# A nanobody interface with Immunity protein 10

The starting design was a 122-residue nanobody that set all three of its binding loops against Immunity protein 10 from Planctomycetia. Every structure and binding effect described here was predicted by computation, not measured.

Target sequence: MRISFRATQSFSESDDEVVSAGVATGDDWDDAGGGYLIFARNADPSLPLEEWEQDGLHFEYKDQLYGDYGLVAACRLGSDRLSVNLSRPIDELAGVEGFDVALSIDDESYENLREGLLRIFQGTRASLTIE

Starting nanobody: QVQLVETGGGLVQAGGSLRLSCAASGNISNIRYTGWYRQAPGKQRELVAAINNGGSTNYADSVQGRFTISRDNAKNAVYLQMNSLTPEDTAVYFCNAALTWFRILNGKSPYWGQGTQVTVSS

Modelled complex:
Amino acid sequence: MRISFRATQSFSESDDEVVSAGVATGDDWDDAGGGYLIFARNADPSLPLEEWEQDGLHFEYKDQLYGDYGLVAACRLGSDRLSVNLSRPIDELAGVEGFDVALSIDDESYENLREGLLRIFQGTRASLTIE
Amino acid sequence: QVQLVETGGGLVQAGGSLRLSCAASGNISNIRYTGWYRQAPGKQRELVAAINNGGSTNYADSVQGRFTISRDNAKNAVYLQMNSLTPEDTAVYFCNAALTWFRILNGKSPYWGQGTQVTVSS
Repeated sequence: MRISFRATQSFSESDDEVVSAGVATGDDWDDAGGGYLIFARNADPSLPLEEWEQDGLHFEYKDQLYGDYGLVAACRLGSDRLSVNLSRPIDELAGVEGFDVALSIDDESYENLREGLLRIFQGTRASLTIE
Repeated sequence: QVQLVETGGGLVQAGGSLRLSCAASGNISNIRYTGWYRQAPGKQRELVAAINNGGSTNYADSVQGRFTISRDNAKNAVYLQMNSLTPEDTAVYFCNAALTWFRILNGKSPYWGQGTQVTVSS
């Protein structure tokens, strides 16, 4: 099973602690009918990782409690879509293999998202493909 | 599980100061940002200030220059020093924490305290 939604927002944020990027259905992203995906990592990739941090790529869908490291096998970013294939099941989301997000965002938001994902995925075991 | 406990609220005269504390306990490994929100009667909750684990800060325009957020890593505590208080600062103040700035900025943190009342009389 794959979860699908339409994002009207994206973000790319960084400071000295965390780099994060993601997509959301808009102001309703945390409501029952909304959705979002967030990718995050330490801003300094040279810092030692704890065992539970794996390759450093944190991924979450809709609830930080469903988030974890090591969940992403592949991410594909096209001009109007973002897809994610999971490397392993999320315990709270039985049967979910990945996500397909339609993007309704402007060019600046798209470029910021693209740049954020490239930085976050660098050096991780997950693949990122820009189409 | 994470618990956040606020202390330091109370009644203060306009022009006065208060210092709020937020102590975090439990499994804090997925907390990289801690912030303060406030909610006045009949108003939406609004971000006041936030700090990351490295000490970088962010402030709402309405409190910039009057409020200072800080942290004590040894105590797993975050503080909000509130100076030059006015009646418009009257609200319940909530500590909150998350892994990402996006969650703090949007008020969608997974961890929240129960809130502490601040009342500024004229």

Residues are numbered sequentially along each chain, without an antibody numbering scheme. The binder's CDR1 and CDR2 loops gathered around an acidic target loop formed by Asp15, Asp16 and Glu17. CDR3 lay across the target's strands, with binder Leu99 against target His58 and Gln64, and binder Phe102 among target Phe11, Trp29 and Ile38.

## CDR3 and the surface around target Trp29

The R103Y variant was predicted to bind more weakly than the starting design. Binder Arg103 had formed a salt bridge with target Glu60, hydrogen-bonded to target Tyr36 and rested against target Gln64. Tyrosine cannot supply that charge, and its rigid ring may have fitted poorly, but the variant could not be placed reliably on the target.

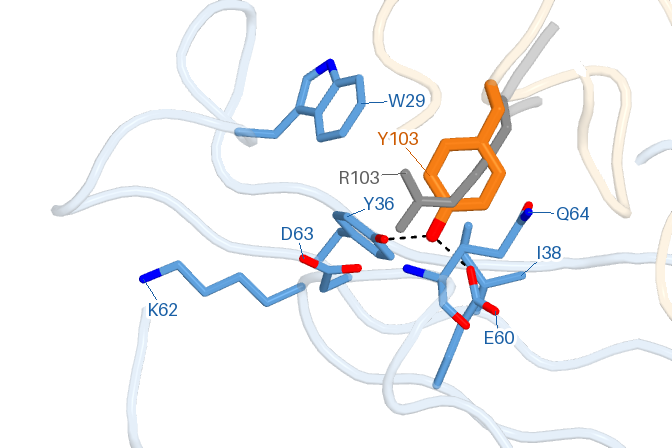
R103Y is shown near target Tyr36, Glu60 and Gln64, with the old side chain gray, the new one orange and target residues blue. Only one of the repeated predictions is pictured each time, with dashes for its possible hydrogen bonds; a bond that most other predictions lack is treated as absent in the text.

With R32K + F102S, predicted affinity fell sharply. Binder Arg32 had paired with target Glu17 and Glu53 and hydrogen-bonded to target Asn42, while binder Phe102 had occupied a hydrophobic patch. No dependable pose emerged. Replacing a ring with a small polar serine plausibly left that patch unfilled, although neither swap was tested alone.

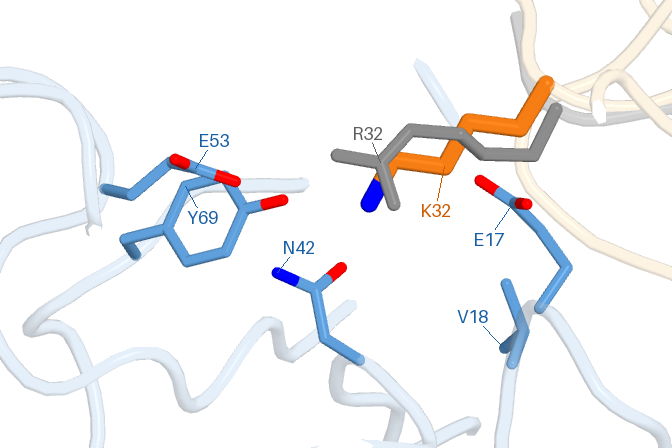
R32K, with the variant laid onto the earlier design's pose, is shown beside target Glu17, Asn42 and Glu53.

N106L was predicted to be strongly deleterious. Binder Asn106 had leaned on target Trp29, and with leucine the binding arrangement became uncertain. A hydrophobic side chain might seem a natural partner for tryptophan, so the contacts did not explain this result.

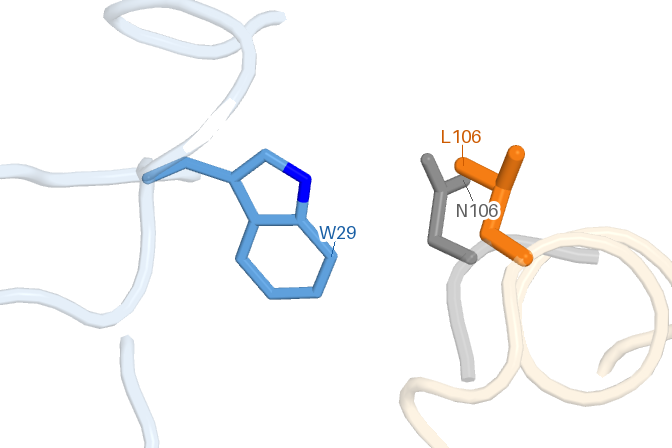
N106L is shown beside target Trp29.

R103I improved the modelled interface and became the best design so far. The binder gave up arginine's salt bridge and hydrogen bond, and Ile103 instead nestled against target Trp29, Tyr36 and Ile38. This surface apparently suited a compact hydrophobic group better than a long charged one, whose polar bonds must repay the cost of shedding water.

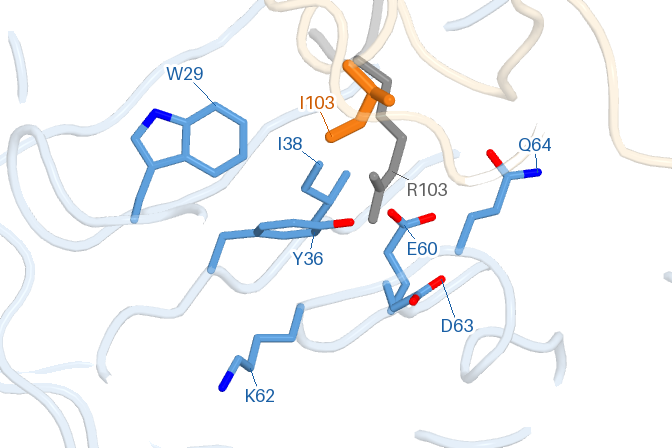
R103I is shown among target Trp29, Tyr36, Ile38 and Glu60.

Added to that design, N106H was predicted to be neutral and was not kept. Binder His106 lay against target Trp29 as asparagine had, while binder Phe102 lost contact with target Ile38. Together with the leucine result, this suggested that the position preferred a flat, polar group.

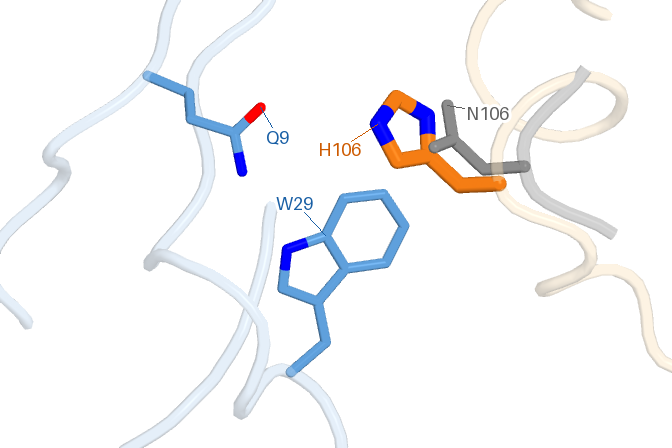
N106H is shown with target Gln9 and Trp29.

## Around the target's acidic loop

The Y33N variant was expected to be a much weaker binder. Binder Tyr33 had hydrogen-bonded to target Asp15 while pressing against both that residue and target Val18. Asparagine probably lacked the reach and surface to do both jobs, though there was no trustworthy pose to confirm this.

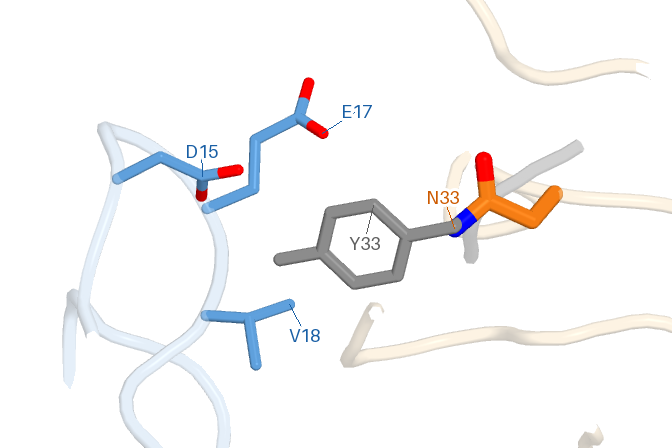
Y33N is shown near target Asp15, Glu17 and Val18.

W101H made the modelled interface deteriorate severely. In the best design so far, binder Trp101 donated a hydrogen bond to target Asp15; the histidine variant had no well-defined placement. Histidine can also donate such a bond, so the size or shape of the larger ring may have mattered more.

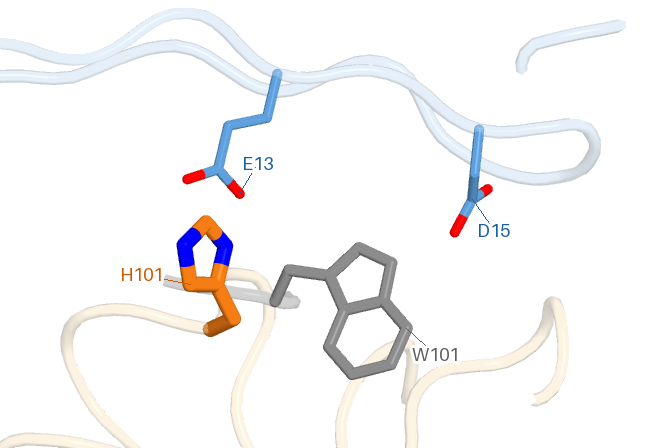
W101H is shown with target Glu13 and Asp15.

Predicted affinity dropped steeply with R32F + I103Y. The swaps removed the binder charge facing target Glu17 and Glu53 and put a bulky ring where binder Ile103 had fitted against target Trp29, Tyr36 and Ile38. Either could have contributed, and the resulting pose was too uncertain to apportion the loss.

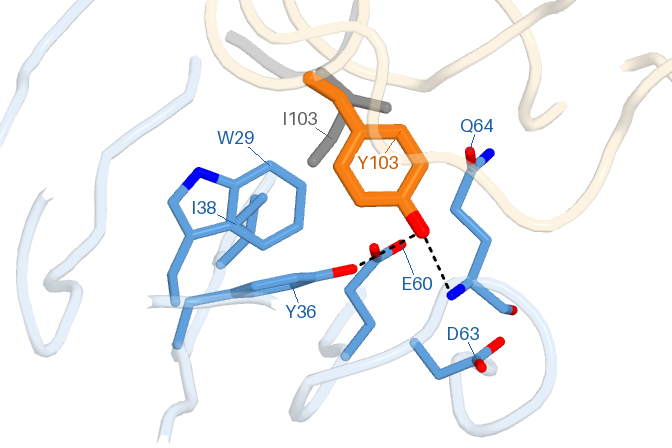
I103Y is shown among target Trp29, Tyr36, Ile38 and Glu60.

## CDR1 beside target Trp52

N30H + I103V was predicted to bind more tightly, and both swaps were carried forward. Binder His30 preserved asparagine's backbone hydrogen bond to target Gln64 and added packing against target Trp52. Binder Val103, smaller than isoleucine, only grazed target Tyr36, Ile38 and Glu60, while neighboring Phe102 of the binder gained contact with that tyrosine. The benefit could have come from the histidine ring, from extra room for the phenylalanine, or from both.

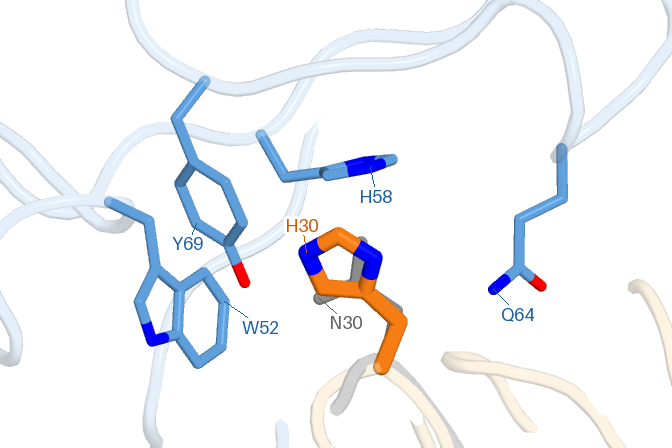
N30H is shown near target Trp52, His58 and Gln64.

S29D left predicted affinity essentially unchanged, so serine stayed. Binder Asp29 touched target Trp52 just as Ser29 had, and its charge found no partner. Elsewhere, the hydrogen bond from binder Trp101 to target Asp15 disappeared with no evident net cost.

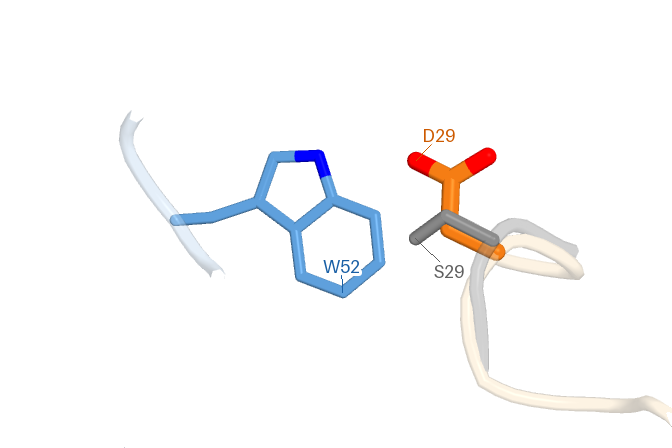
S29D is shown beside target Trp52.

## Along the target's strands

With L105R, predicted affinity rose, and the variant became the best design so far. Binder Leu105 had made no lasting contact with the target, whereas Arg105 reached target Glu13 and formed a salt bridge. The gain probably came from giving an idle position a complementary charge, and it arose even though binder Trp101 lost its bond to target Asp15.

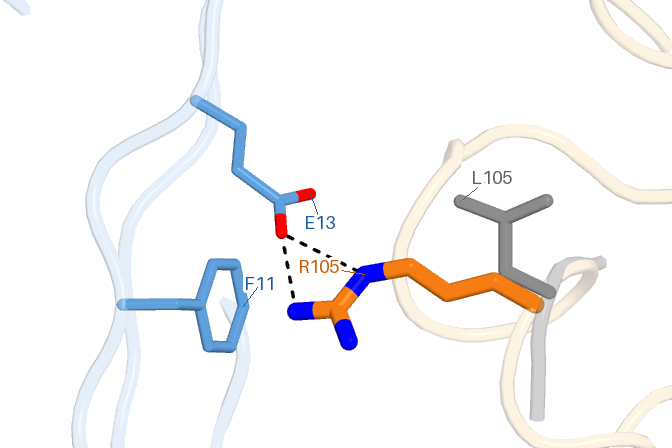
L105R is shown with target Phe11 and Glu13.

G54Y + T100M was expected to give a far weaker binder. The backbone of binder Gly54 had hydrogen-bonded to target Glu17, and binder Thr100 had brushed target Ser20, Ile38 and Ala40. The variant found no convincing pose. Tyrosine may have distorted the CDR2 turn, or methionine may have crowded the strands; the paired swaps left this unresolved.

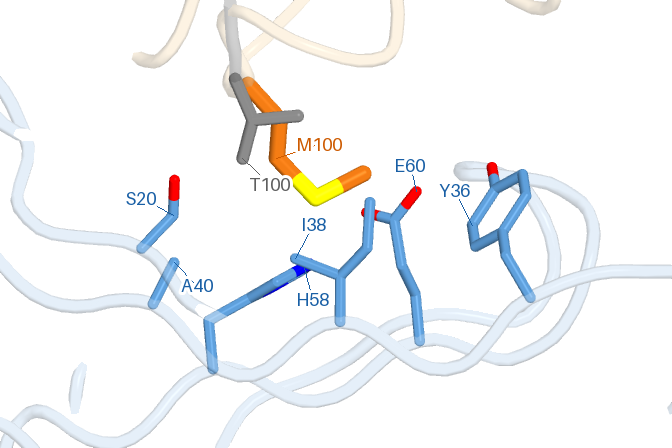
T100M, with the variant laid onto the earlier design's pose, is shown near target Ser20, Ile38 and Ala40.

The modelled interface deteriorated with L99Y. Binder Leu99 had rested on target His58 and made a backbone hydrogen bond to target Gln64. Tyrosine kept both, added packing against target Ala40 and Tyr69, and hydrogen-bonded to the latter. However, binder Phe102 lost contact with target Tyr36, suggesting that accommodating the ring disturbed the rest of CDR3.

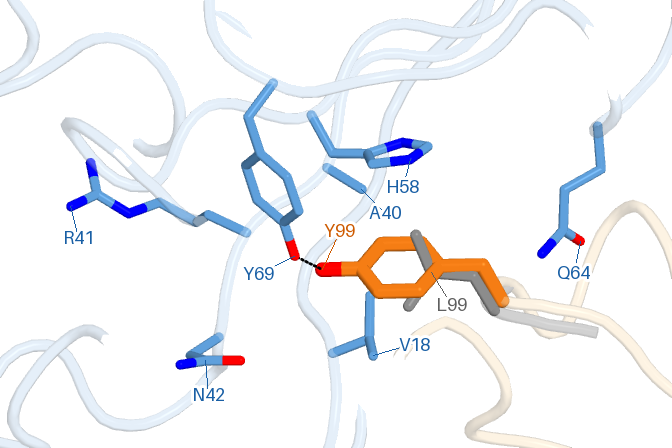
L99Y is shown among target Ala40, His58, Gln64 and Tyr69.

V103R, which restored the starting residue, was predicted to be deleterious. Where valine had made only glancing contact, binder Arg103 formed salt bridges with target Asp30 and Glu60, hydrogen-bonded to target Tyr36 and lay against target Gln64. Binder Arg105 and Lys108 also gained packing, but binder Phe102 again parted from target Tyr36. The comparison supported a preference for a compact nonpolar residue here, even over one with charged partners.

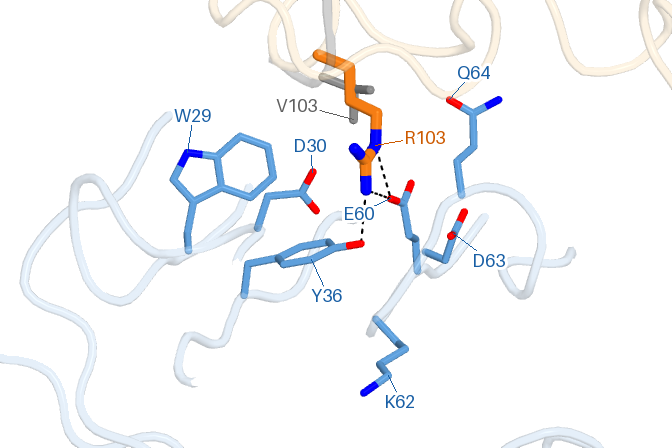
V103R is shown with target Asp30, Tyr36, Glu60 and Gln64.

## The sites at target His58 and Glu17

The L99R variant was predicted to bind much more weakly. Binder Arg99 retained leucine's contacts and added a hydrogen bond to target Tyr69. Around it, target Gln64 lost its contacts with binder His30 and Pro110, and target Tyr36 lost binder Phe102. New packing by binder Arg32 and Tyr111 apparently did not compensate for this rearrangement.

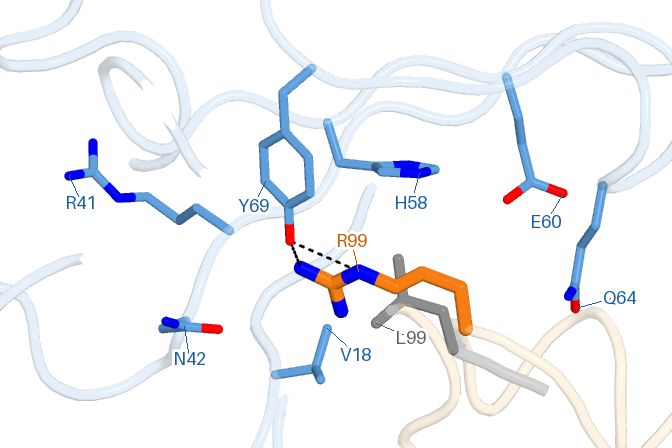
L99R is shown near target His58, Gln64 and Tyr69.

R32N made little difference to predicted affinity and was not adopted. Binder Arg32 had formed a salt bridge with target Glu17 and touched target Val18. Asparagine packed against both and hydrogen-bonded to target Asp15, while binder Tyr33 and Asn52 lost some packing. A neutral polar group thus seemed able to stand in for the charge.

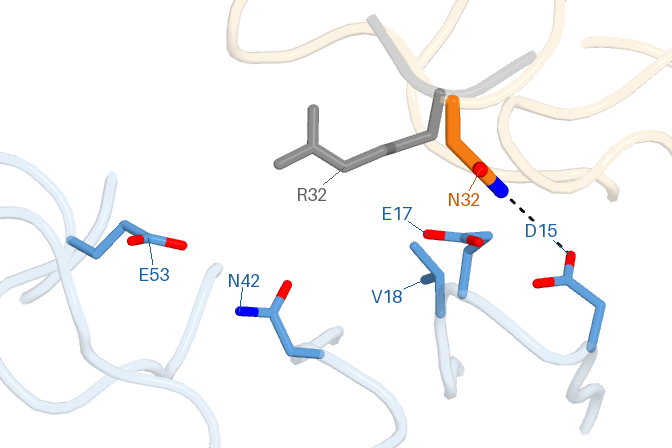
R32N is shown beside target Asp15, Glu17 and Val18.

L99Q caused a large fall in predicted affinity. Binder Gln99 kept the contacts with target His58 and Gln64 and hydrogen-bonded to target Tyr69. Elsewhere, binder Arg32 and Tyr111 gained packing and binder Asn53 lost it. These shifts did not explain so large an effect, although burying a polar amide in place of leucine may have been costly.

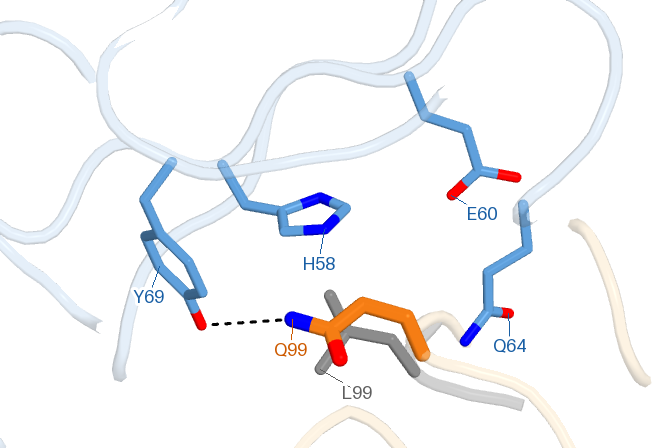
L99Q is shown among target His58, Glu60, Gln64 and Tyr69.

R32F on its own was expected to yield a weaker binder. Binder Phe32 still touched target Val18, but the salt bridge to target Glu17 was gone. Unlike asparagine, the ring offered no hydrogen bond in return, which probably made it a poor neighbor for the acidic loop.

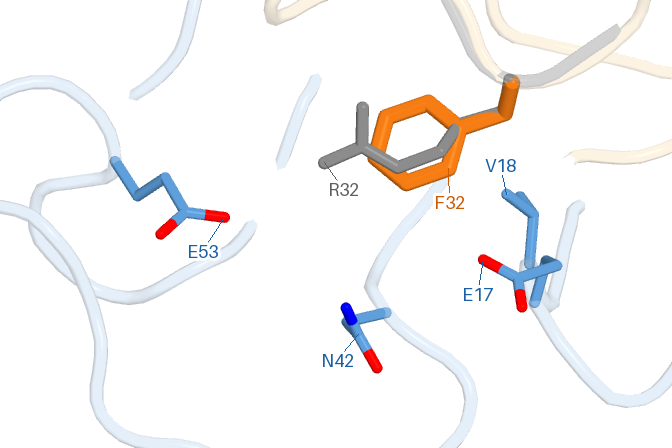
R32F is shown near target Glu17, Val18, Asn42 and Glu53.

## The whole interface

The best design overall carried N30H + R103V + L105R relative to the start. It was predicted to bind far more tightly than the starting nanobody, and its interface was modelled with confidence.

Final nanobody: QVQLVETGGGLVQAGGSLRLSCAASGNISHIRYTGWYRQAPGKQRELVAAINNGGSTNYADSVQGRFTISRDNAKNAVYLQMNSLTPEDTAVYFCNAALTWFVIRNGKSPYWGQGTQVTVSS

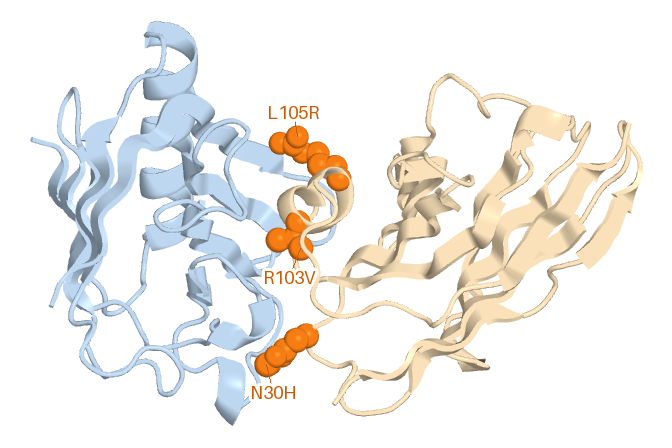
The final complex is shown with the target pale blue, the binder pale orange and the side chains that differ from the start as orange spheres.

## What the target wants from a binder

The predictions favored a nonpolar center in the binder's CDR3: leucine at 99 against target His58, phenylalanine at 102 among target Phe11, Trp29, Tyr36 and Ile38, and a compact valine or isoleucine at 103. They also favored keeping the large rings of binder Tyr33 and Trp101, and asparagine or histidine at binder position 106.

Around that center, the preferred binder side chains complemented the target's acids, with arginine at 105 for target Glu13 and arginine or asparagine at 32 for the acidic loop. Binder His30 beside target Trp52 belonged to a favorable pair of swaps, although its own contribution was never isolated.

The predictions argued against tyrosine or arginine at binder position 103, phenylalanine at 32, leucine at 106, and enlarging 54 and 100 together. They also discouraged trading binder Leu99 for a hydrogen-bonding residue: every replacement tried there gained a bond to target Tyr69, and every one lowered predicted affinity.